The chemical problem at this site is how to cover a hydrophobic patch that has charged side chains around it. The target is a bacterial RelE/ParE family toxin from a type II toxin-antitoxin system, and the site consists mainly of one face of a helix and a neighboring loop. A binder must bury the nonpolar surface there while leaving nearby charges paired or in contact with water.

Target sequence: MPPELRRILRRKFIMIDRAASLADLRIPPANHLERLKGQWDGFYSIRVNAQWRVVFRWTGKGAVDVDFIDYHK

The starting binder is a nanobody (VHH): QVQLVESGGGLVQPGGSLRLSCAASGFFFEGFTMNWVRQPPGKGLEWVSGISPGGDSTTYADSVEGRFTIIRDNDKKMVYLQMTSLKTEDTAVYYCAKDNYLRLSVSGDLSDLTSEGQGTQVTVSS

Computed backbone of the complex, before any changes:
């Protein structure tokens, strides 16, 4: 994993940990918080970079089923 | 996917020491709290110790505090449990476990943890 991607992932993970609710992750807008559909139904994503997103379910207690995907947006 | 491989168990006498290792792969290891849990013979799982993603916060079950030390190496994706002053009641299969939640704090709640490995047997007997 490239060092810069690792730094960005740590920052995004801190944001997820600190979020009191899912709505907190809309800030900053660069997160591009999105509810996913299809095979990822029930998941949300936030942007890591142009290629990658962190995906997760939100339980009200926090994020579970955390992964990251190649998104190309 | 998430893989956790435990090793370093063995047979030791009471008062002895062992160091357990856990090799992790298939996830962003340094983003998650990591834990040791154990299953004594004929009993359910019990939580032993946990360590925060950065390694700056550690917690222990009362039964092992002062005797066991949890350590992580994020570059090698390894978790260790340094055990000293071992007692017969420490006899168990030891498992490495990942927190299901993405969070910076350690939870001692077994329902929040996933172990994937076969574990490593520790037997403390004279």
């Amino acid at each position: 994993m490239p060092p810069e991607l690792r730094r960005i992932l740590r920052r995004k993970f801190i944001m997820i940990d600190r979020a009191a609710s899912l709505a907190d992750l809309r800030i900053p807008p660069a997160n591009h918080l999105e509810r996913l559909k299809g095979q990822w139904d029930g998941f949300y994503s936030i942007r890591v970079n142009a290629q990658w997103r962190v995906v997760f379910r939100w339980t009200g207690k926090g994020a579970v089923d955390v992964d990251f995907i190649d998104y190309h947006k | 996917q998430v893989q956790l491989v435990e090793s370093g168990g063995g047979l030791v006498q009471p008062g002895g020491s062992l160091r357990l290792s856990c090799a992790a792969s298939g996830f962003f290891f340094e983003g998650f709290t990591m834990n040791w849990v154990r299953q004594p013979p004929g009993k359910g799982l019990e939580w032993v110790s946990g360590i925060s993603p950065g390694g700056d916060s550690t917690t222990y079950a009362d039964s092992v505090e002062g005797r066991f030390t949890i350590i992580r190496d994020n570059d090698k994706k390894m978790v260790y449990l340094q055990m000293t002053s071992l007692k017969t009641e420490d006899t168990a299969v030891y498992y490495c476990a990942k927190d299901n939640y993405l969070r910076l704090s350690v939870s001692g709640d077994l329902s929040d943890l996933t172990s994937e490995g076969q574990g490593t047997q520790v037997t403390v007997s004279s």

All structures here are predicted, and each outcome is computed from the modelled interface rather than measured. Residues are numbered sequentially along each chain, not by an antibody scheme. Mutations are always in the binder, and each trial starts from the best design so far, called the parent sequence.

## Trial 1: F32E, Y101L, L104I

Together, F32E, Y101L and L104I come out far behind in the prediction. In the parent sequence, F32 rests on target F13 and V66, Y101 lies against target G62 and V64, and L104 touches target D17 and hydrogen-bonds to it through the backbone. The variant cannot be placed reliably on the target. A charged glutamate facing nonpolar side chains is a plausible cause, but the three effects cannot be separated.

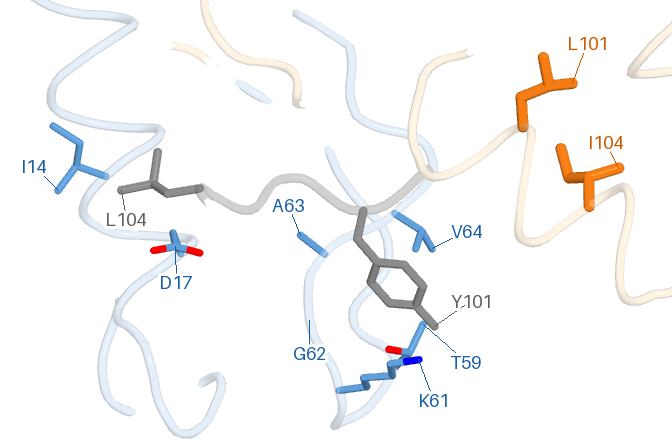
Y101L and L104I are overlaid on the parent's pose near target I14, D17, G62 and V64, with old side chains gray, new ones orange and target residues blue. In every panel, a dashed line is a polar contact in that particular model; the description keeps to bonds found in a majority of the models.

## Trial 2: L102P

With L102P, predicted affinity decreases. Binder L102 has two roles: its side chain sits among target F13, I16 and V66, and its backbone hydrogen-bonds to that of target A63. Proline lacks an amide hydrogen and restricts the backbone, so it may disturb both, although the variant's pose is too uncertain to show this. Leucine stays.

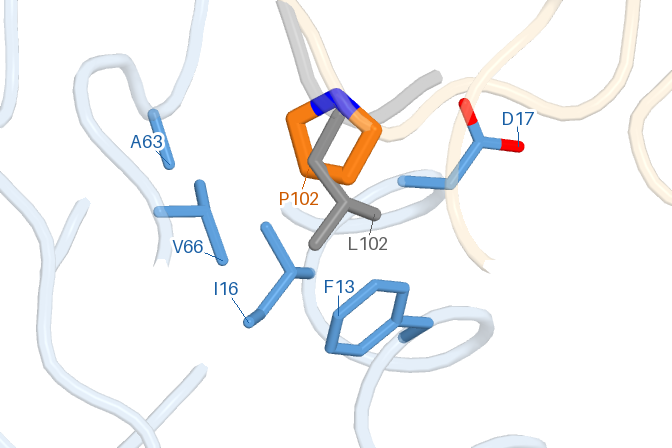
L102P is shown with target F13, I16, A63 and V66.

## Trial 3: F32W, N100Y, Y101F

The combination F32W, N100Y and Y101F is strongly disfavored by the calculation. It enlarges the ring facing target F13 and V66, adds a ring where asparagine only grazes target A63 to D65, and removes the hydroxyl from the ring beside target G62 and V64. No dependable pose emerges. Crowding is a possible explanation, and the parent sequence is kept.

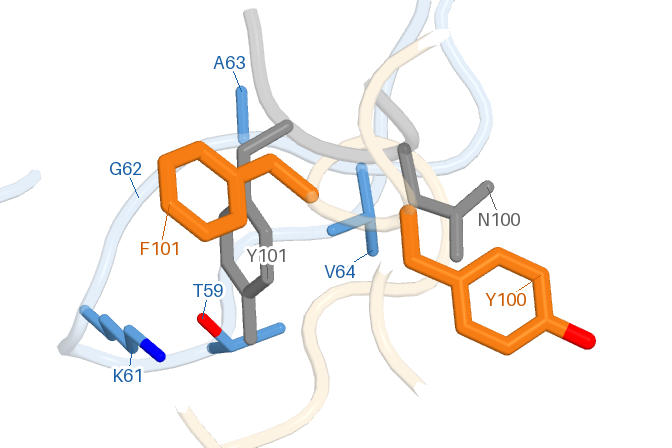
Y101F and N100Y are overlaid on the parent's pose beside target K61 to V64.

## Trial 4: L104F

L104F gives a better predicted binder. Phenylalanine keeps leucine's contact and backbone hydrogen bond with target D17, and it also reaches target I14, about a helical turn away. The larger side chain probably covers more of the helix's nonpolar face. Elsewhere, binder D109 gains a salt bridge with target K61. This variant becomes the parent sequence.

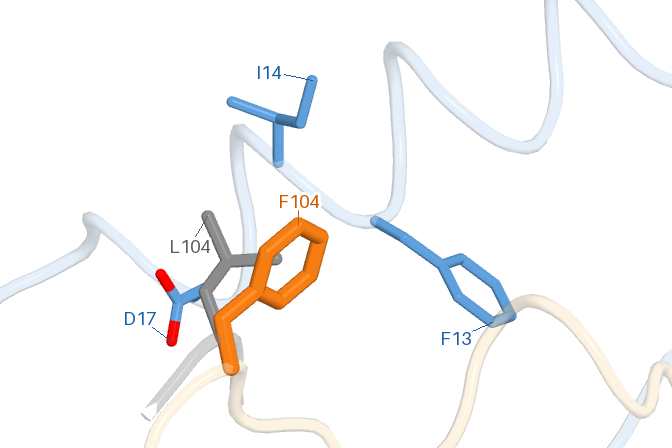
L104F is shown against target F13, I14 and D17.

## Trial 5: N100R

N100R leaves predicted affinity about the same. Asparagine barely meets target A63 to V66, and arginine is similarly loose against target A63 to D65, which may explain why its length and charge are tolerated. The salt bridge from binder D109 to target K61 disappears with no clear net cost. The mutation is not carried forward.

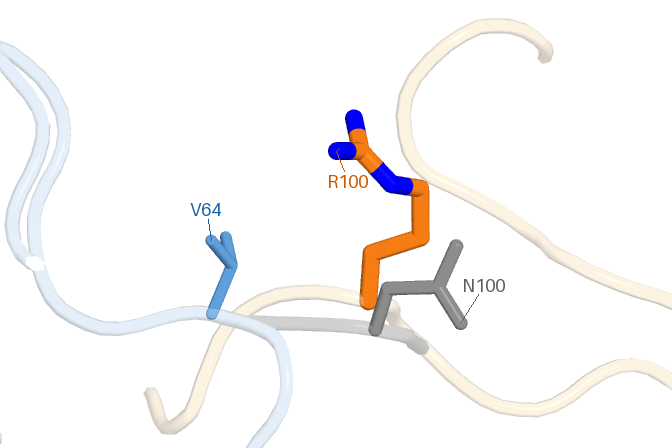
N100R is shown near target V64.

## Trial 6: F32L, Y101M, L102I

F32L, Y101M and L102I make a much poorer predicted binder, with no trustworthy pose. The parent's rings against target F13 and V66 and against target K61, G62 and V64 become flexible chains, while the branch in binder residue 102 moves next to the backbone. All three replacements are nonpolar, which suggests that hydrophobicity without a matching shape is insufficient.

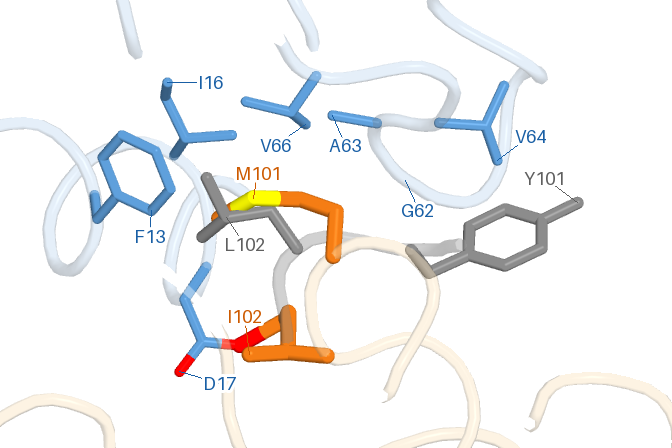
Y101M and L102I appear with target F13, I16, G62, V64 and V66.

## Trial 7: F32V, Y101D, R103K

Predicted affinity decreases sharply with F32V, Y101D and R103K. Valine offers less surface to target F13 and V66, and aspartate puts a charge where tyrosine lies along the target loop. Lysine keeps the charge of binder R103, which only brushes target D17 and K61. Lost packing is a reasonable guess, but the modelled complex is too uncertain to confirm it.

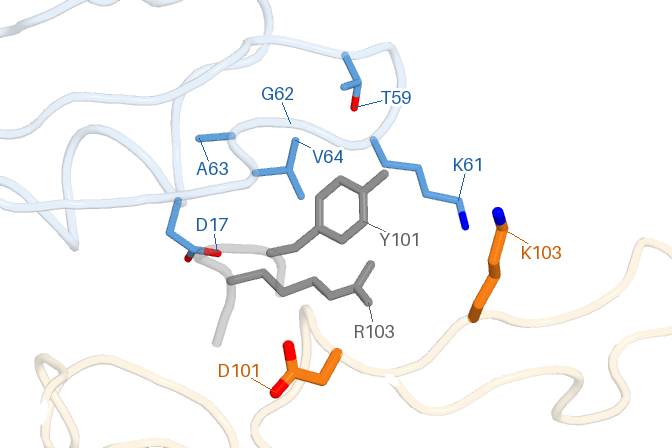
Y101D and R103K are overlaid on the parent's pose near target D17 and K61 to V64.

## Trial 8: E30D

E30D is expected to hurt. Aspartate is one methylene shorter than glutamate, yet it still forms the salt bridge with target R6, so the local contact does not explain the result. Binder D109 loses its pairing with target K61, but the same loss is tolerated in trial 5. The parent sequence keeps glutamate.

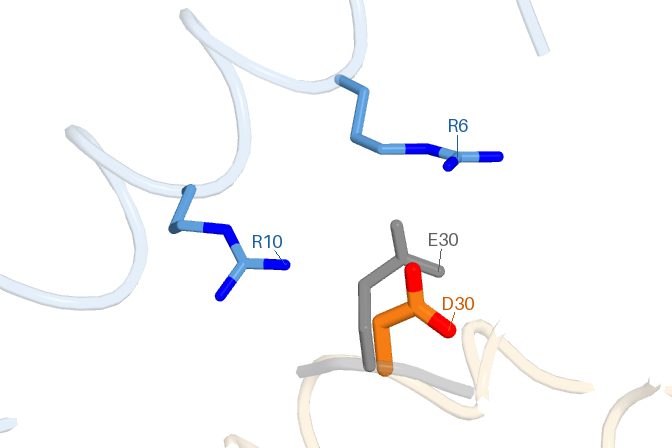
E30D is shown with target R6 and R10.

## Trial 9: N100Y, L102I, F104H

The variant carrying N100Y, L102I and F104H falls far behind in the prediction and has no well-defined placement. Histidine brings a more polar ring to the position that covers target I14. Isoleucine reshapes the side chain facing target F13, I16 and V66, and tyrosine adds bulk by the target loop. Any of these could contribute.

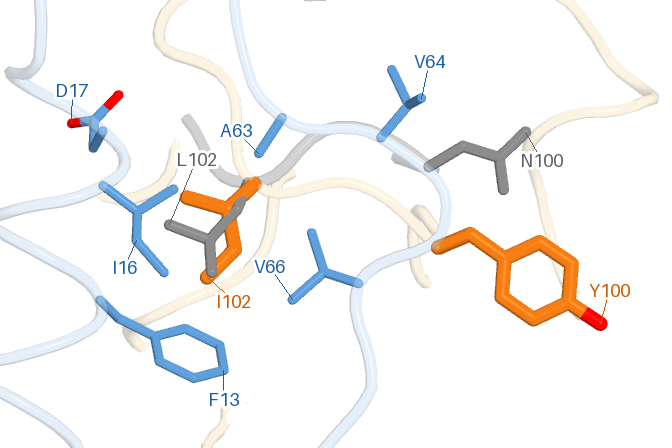
L102I and N100Y appear with target F13, I16, A63, V64 and V66.

## Trial 10: F28H, E30D, D112G

The calculation heavily disfavors F28H, E30D and D112G together. In the parent sequence, F28 nestles against target M1, R6, L9 and F13, E30 pairs with target R6, and D112 pairs with target K61. The mutations make the ring more polar, shorten one acid and remove the other. No reliable pose results, perhaps because the holds on helix and loop weaken at once.

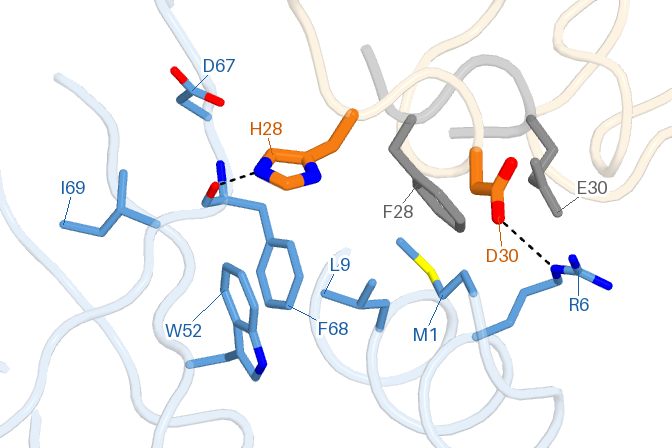
F28H and E30D are shown near target M1, R6, L9 and F68.

## Trial 11: Y101T

Y101T alone produces a far poorer predicted binder. Tyrosine spans target K61, G62 and V64, whereas the threonine variant finds no convincing position on the target. Threonine probably offers too little nonpolar surface to cover this loop. As a single mutation, it shows that the prediction is sensitive to binder position 101.

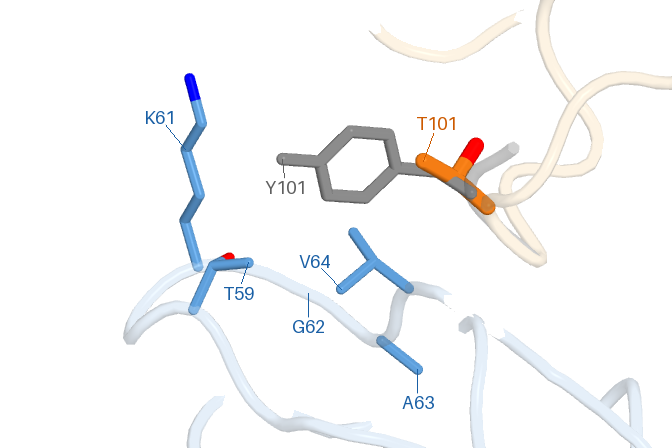
Y101T is shown beside target T59 and K61 to V64.

## Trial 12: L102V

With L102V, predicted affinity increases greatly. Valine retains leucine's contacts with target F13, I16 and V66 and the backbone hydrogen bond with target A63. The gains appear elsewhere: binder F28 now touches target R10, binder E30 adds a salt bridge to that same arginine, and binder D75 pairs with target R6.

One inference is that the smaller side chain lets the whole nanobody settle more favorably against the helix. A mutation can therefore matter even when its own partners do not change. L102V enters the parent sequence.

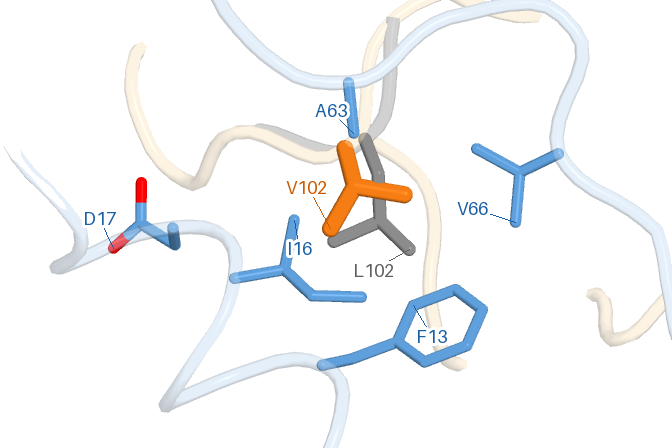
L102V is shown among target F13, I16, A63 and V66.

## Trial 13: E30D, N100R, Y101I

E30D, N100R and Y101I together come out ahead in the prediction, and all three are carried forward. Binder D30 keeps the salt bridges with target R6 and R10, and binder R100 remains peripheral. Isoleucine touches target G62 as well as target K61 and V64, which tyrosine covers in the parent sequence. Elsewhere, binder N74 gains a backbone hydrogen bond to target R6, binder F104 reaches target F13, and binder V102 trades packing against target V66 for A63.

On an earlier parent, E30D alone is disfavored and N100R is neutral. It is tempting to credit Y101I, but the background has changed and no variant isolates that mutation.

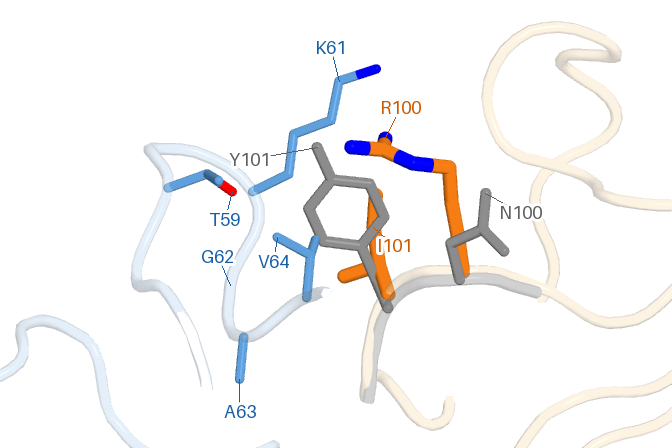
Y101I and N100R appear beside target K61 to V64.

## Trial 14: F28W, D30L, R100I

F28W, D30L and R100I are expected to hurt severely, and the model cannot settle on a pose. Leucine cannot replace aspartate's salt bridges with target R6 and R10. Tryptophan may be too large for the space among target M1, L9, R10, F13 and F68, and isoleucine may strain the binder loop. Their individual shares are unknown.

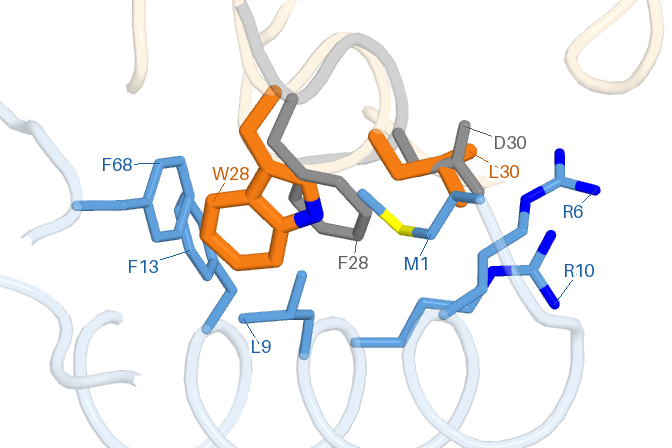
F28W and D30L are overlaid on the parent's pose near target M1, R6, L9, R10, F13 and F68.

## Trial 15: D30E, R100K, F104L

Predicted affinity decreases with D30E, R100K and F104L. Glutamate pairs with target R6 but no longer with R10, and leucine keeps target I14 and D17 but loses F13. Lysine, like arginine, only skims the target loop. Binder N74 also loses its hydrogen bond to target R6. The leucine change agrees in direction with trial 4, though it is not isolated here.

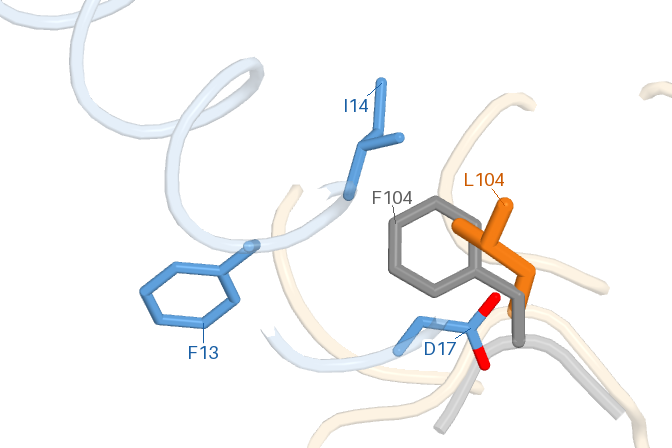
F104L is shown with target F13, I14 and D17.

## Trial 16: R100V

R100V is strongly disfavored by the calculation. Neither side chain makes much contact with target A63 to D65, but the pose shifts. Binder F28 loses target F68, binder F32 loses target V66, and binder V102 no longer packs against target A63. Valine branches next to the backbone, unlike asparagine or arginine, and may alter the shape of the binder loop. The parent sequence keeps arginine.

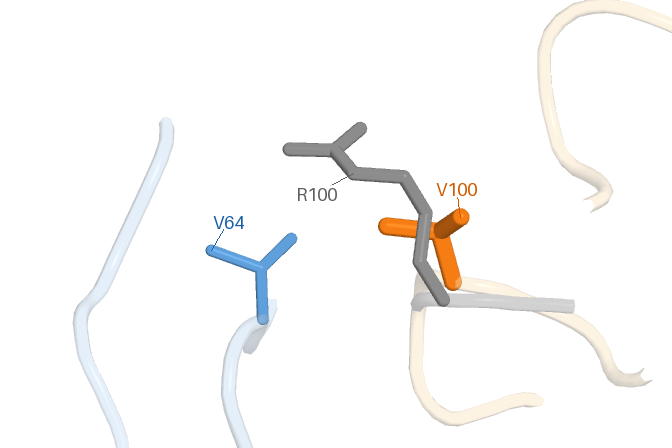
R100V is shown near target V64.

## The resulting design

The best design overall comes from trial 13. It carries E30D, N100R, Y101I, L102V and L104F, and it is a far better predicted binder than the start, with a confidently modelled interface.

Final sequence: QVQLVESGGGLVQPGGSLRLSCAASGFFFDGFTMNWVRQPPGKGLEWVSGISPGGDSTTYADSVEGRFTIIRDNDKKMVYLQMTSLKTEDTAVYYCAKDRIVRFSVSGDLSDLTSEGQGTQVTVSS

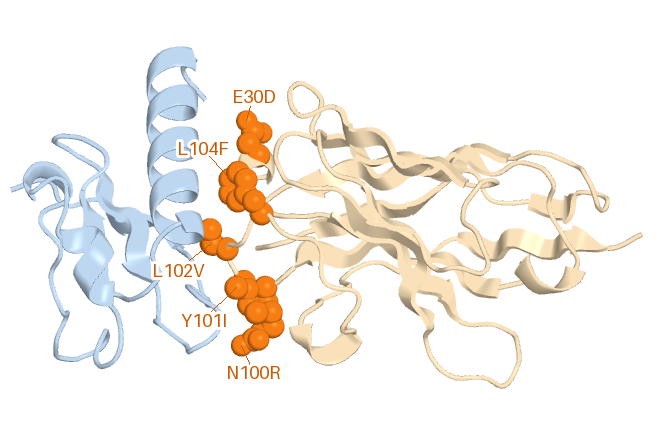
The whole final complex shows the target in pale blue and the binder in pale orange, with side chains that differ from the start as orange spheres.

## What this target wants

The predictions favor a hydrophobic cluster around target F13, made of phenylalanines at binder positions 28, 32 and 104 and a compact valine at 102. Binder position 101 needs enough nonpolar surface to cover target K61, G62 and V64, as tyrosine or, in the final background, isoleucine provides. Backbone hydrogen bonds from binder 102 to target A63 and from binder 104 to target D17 accompany this packing.

Around the cluster, the predictions favor acidic side chains. Binder position 30 pairs with target R6 and R10, binder D75 with target R6, and binder D109 and D112 with target K61. Whether aspartate or glutamate suits position 30 may depend on the rest of the sequence.

The clearest binder changes to avoid are proline at 102, threonine at 101 and valine at 100, a position that hardly touches the target yet can affect the pose. Every variant that replaces binder F28 or F32 also fares far worse in the prediction, although always alongside other mutations, so keeping both rings is the cautious choice.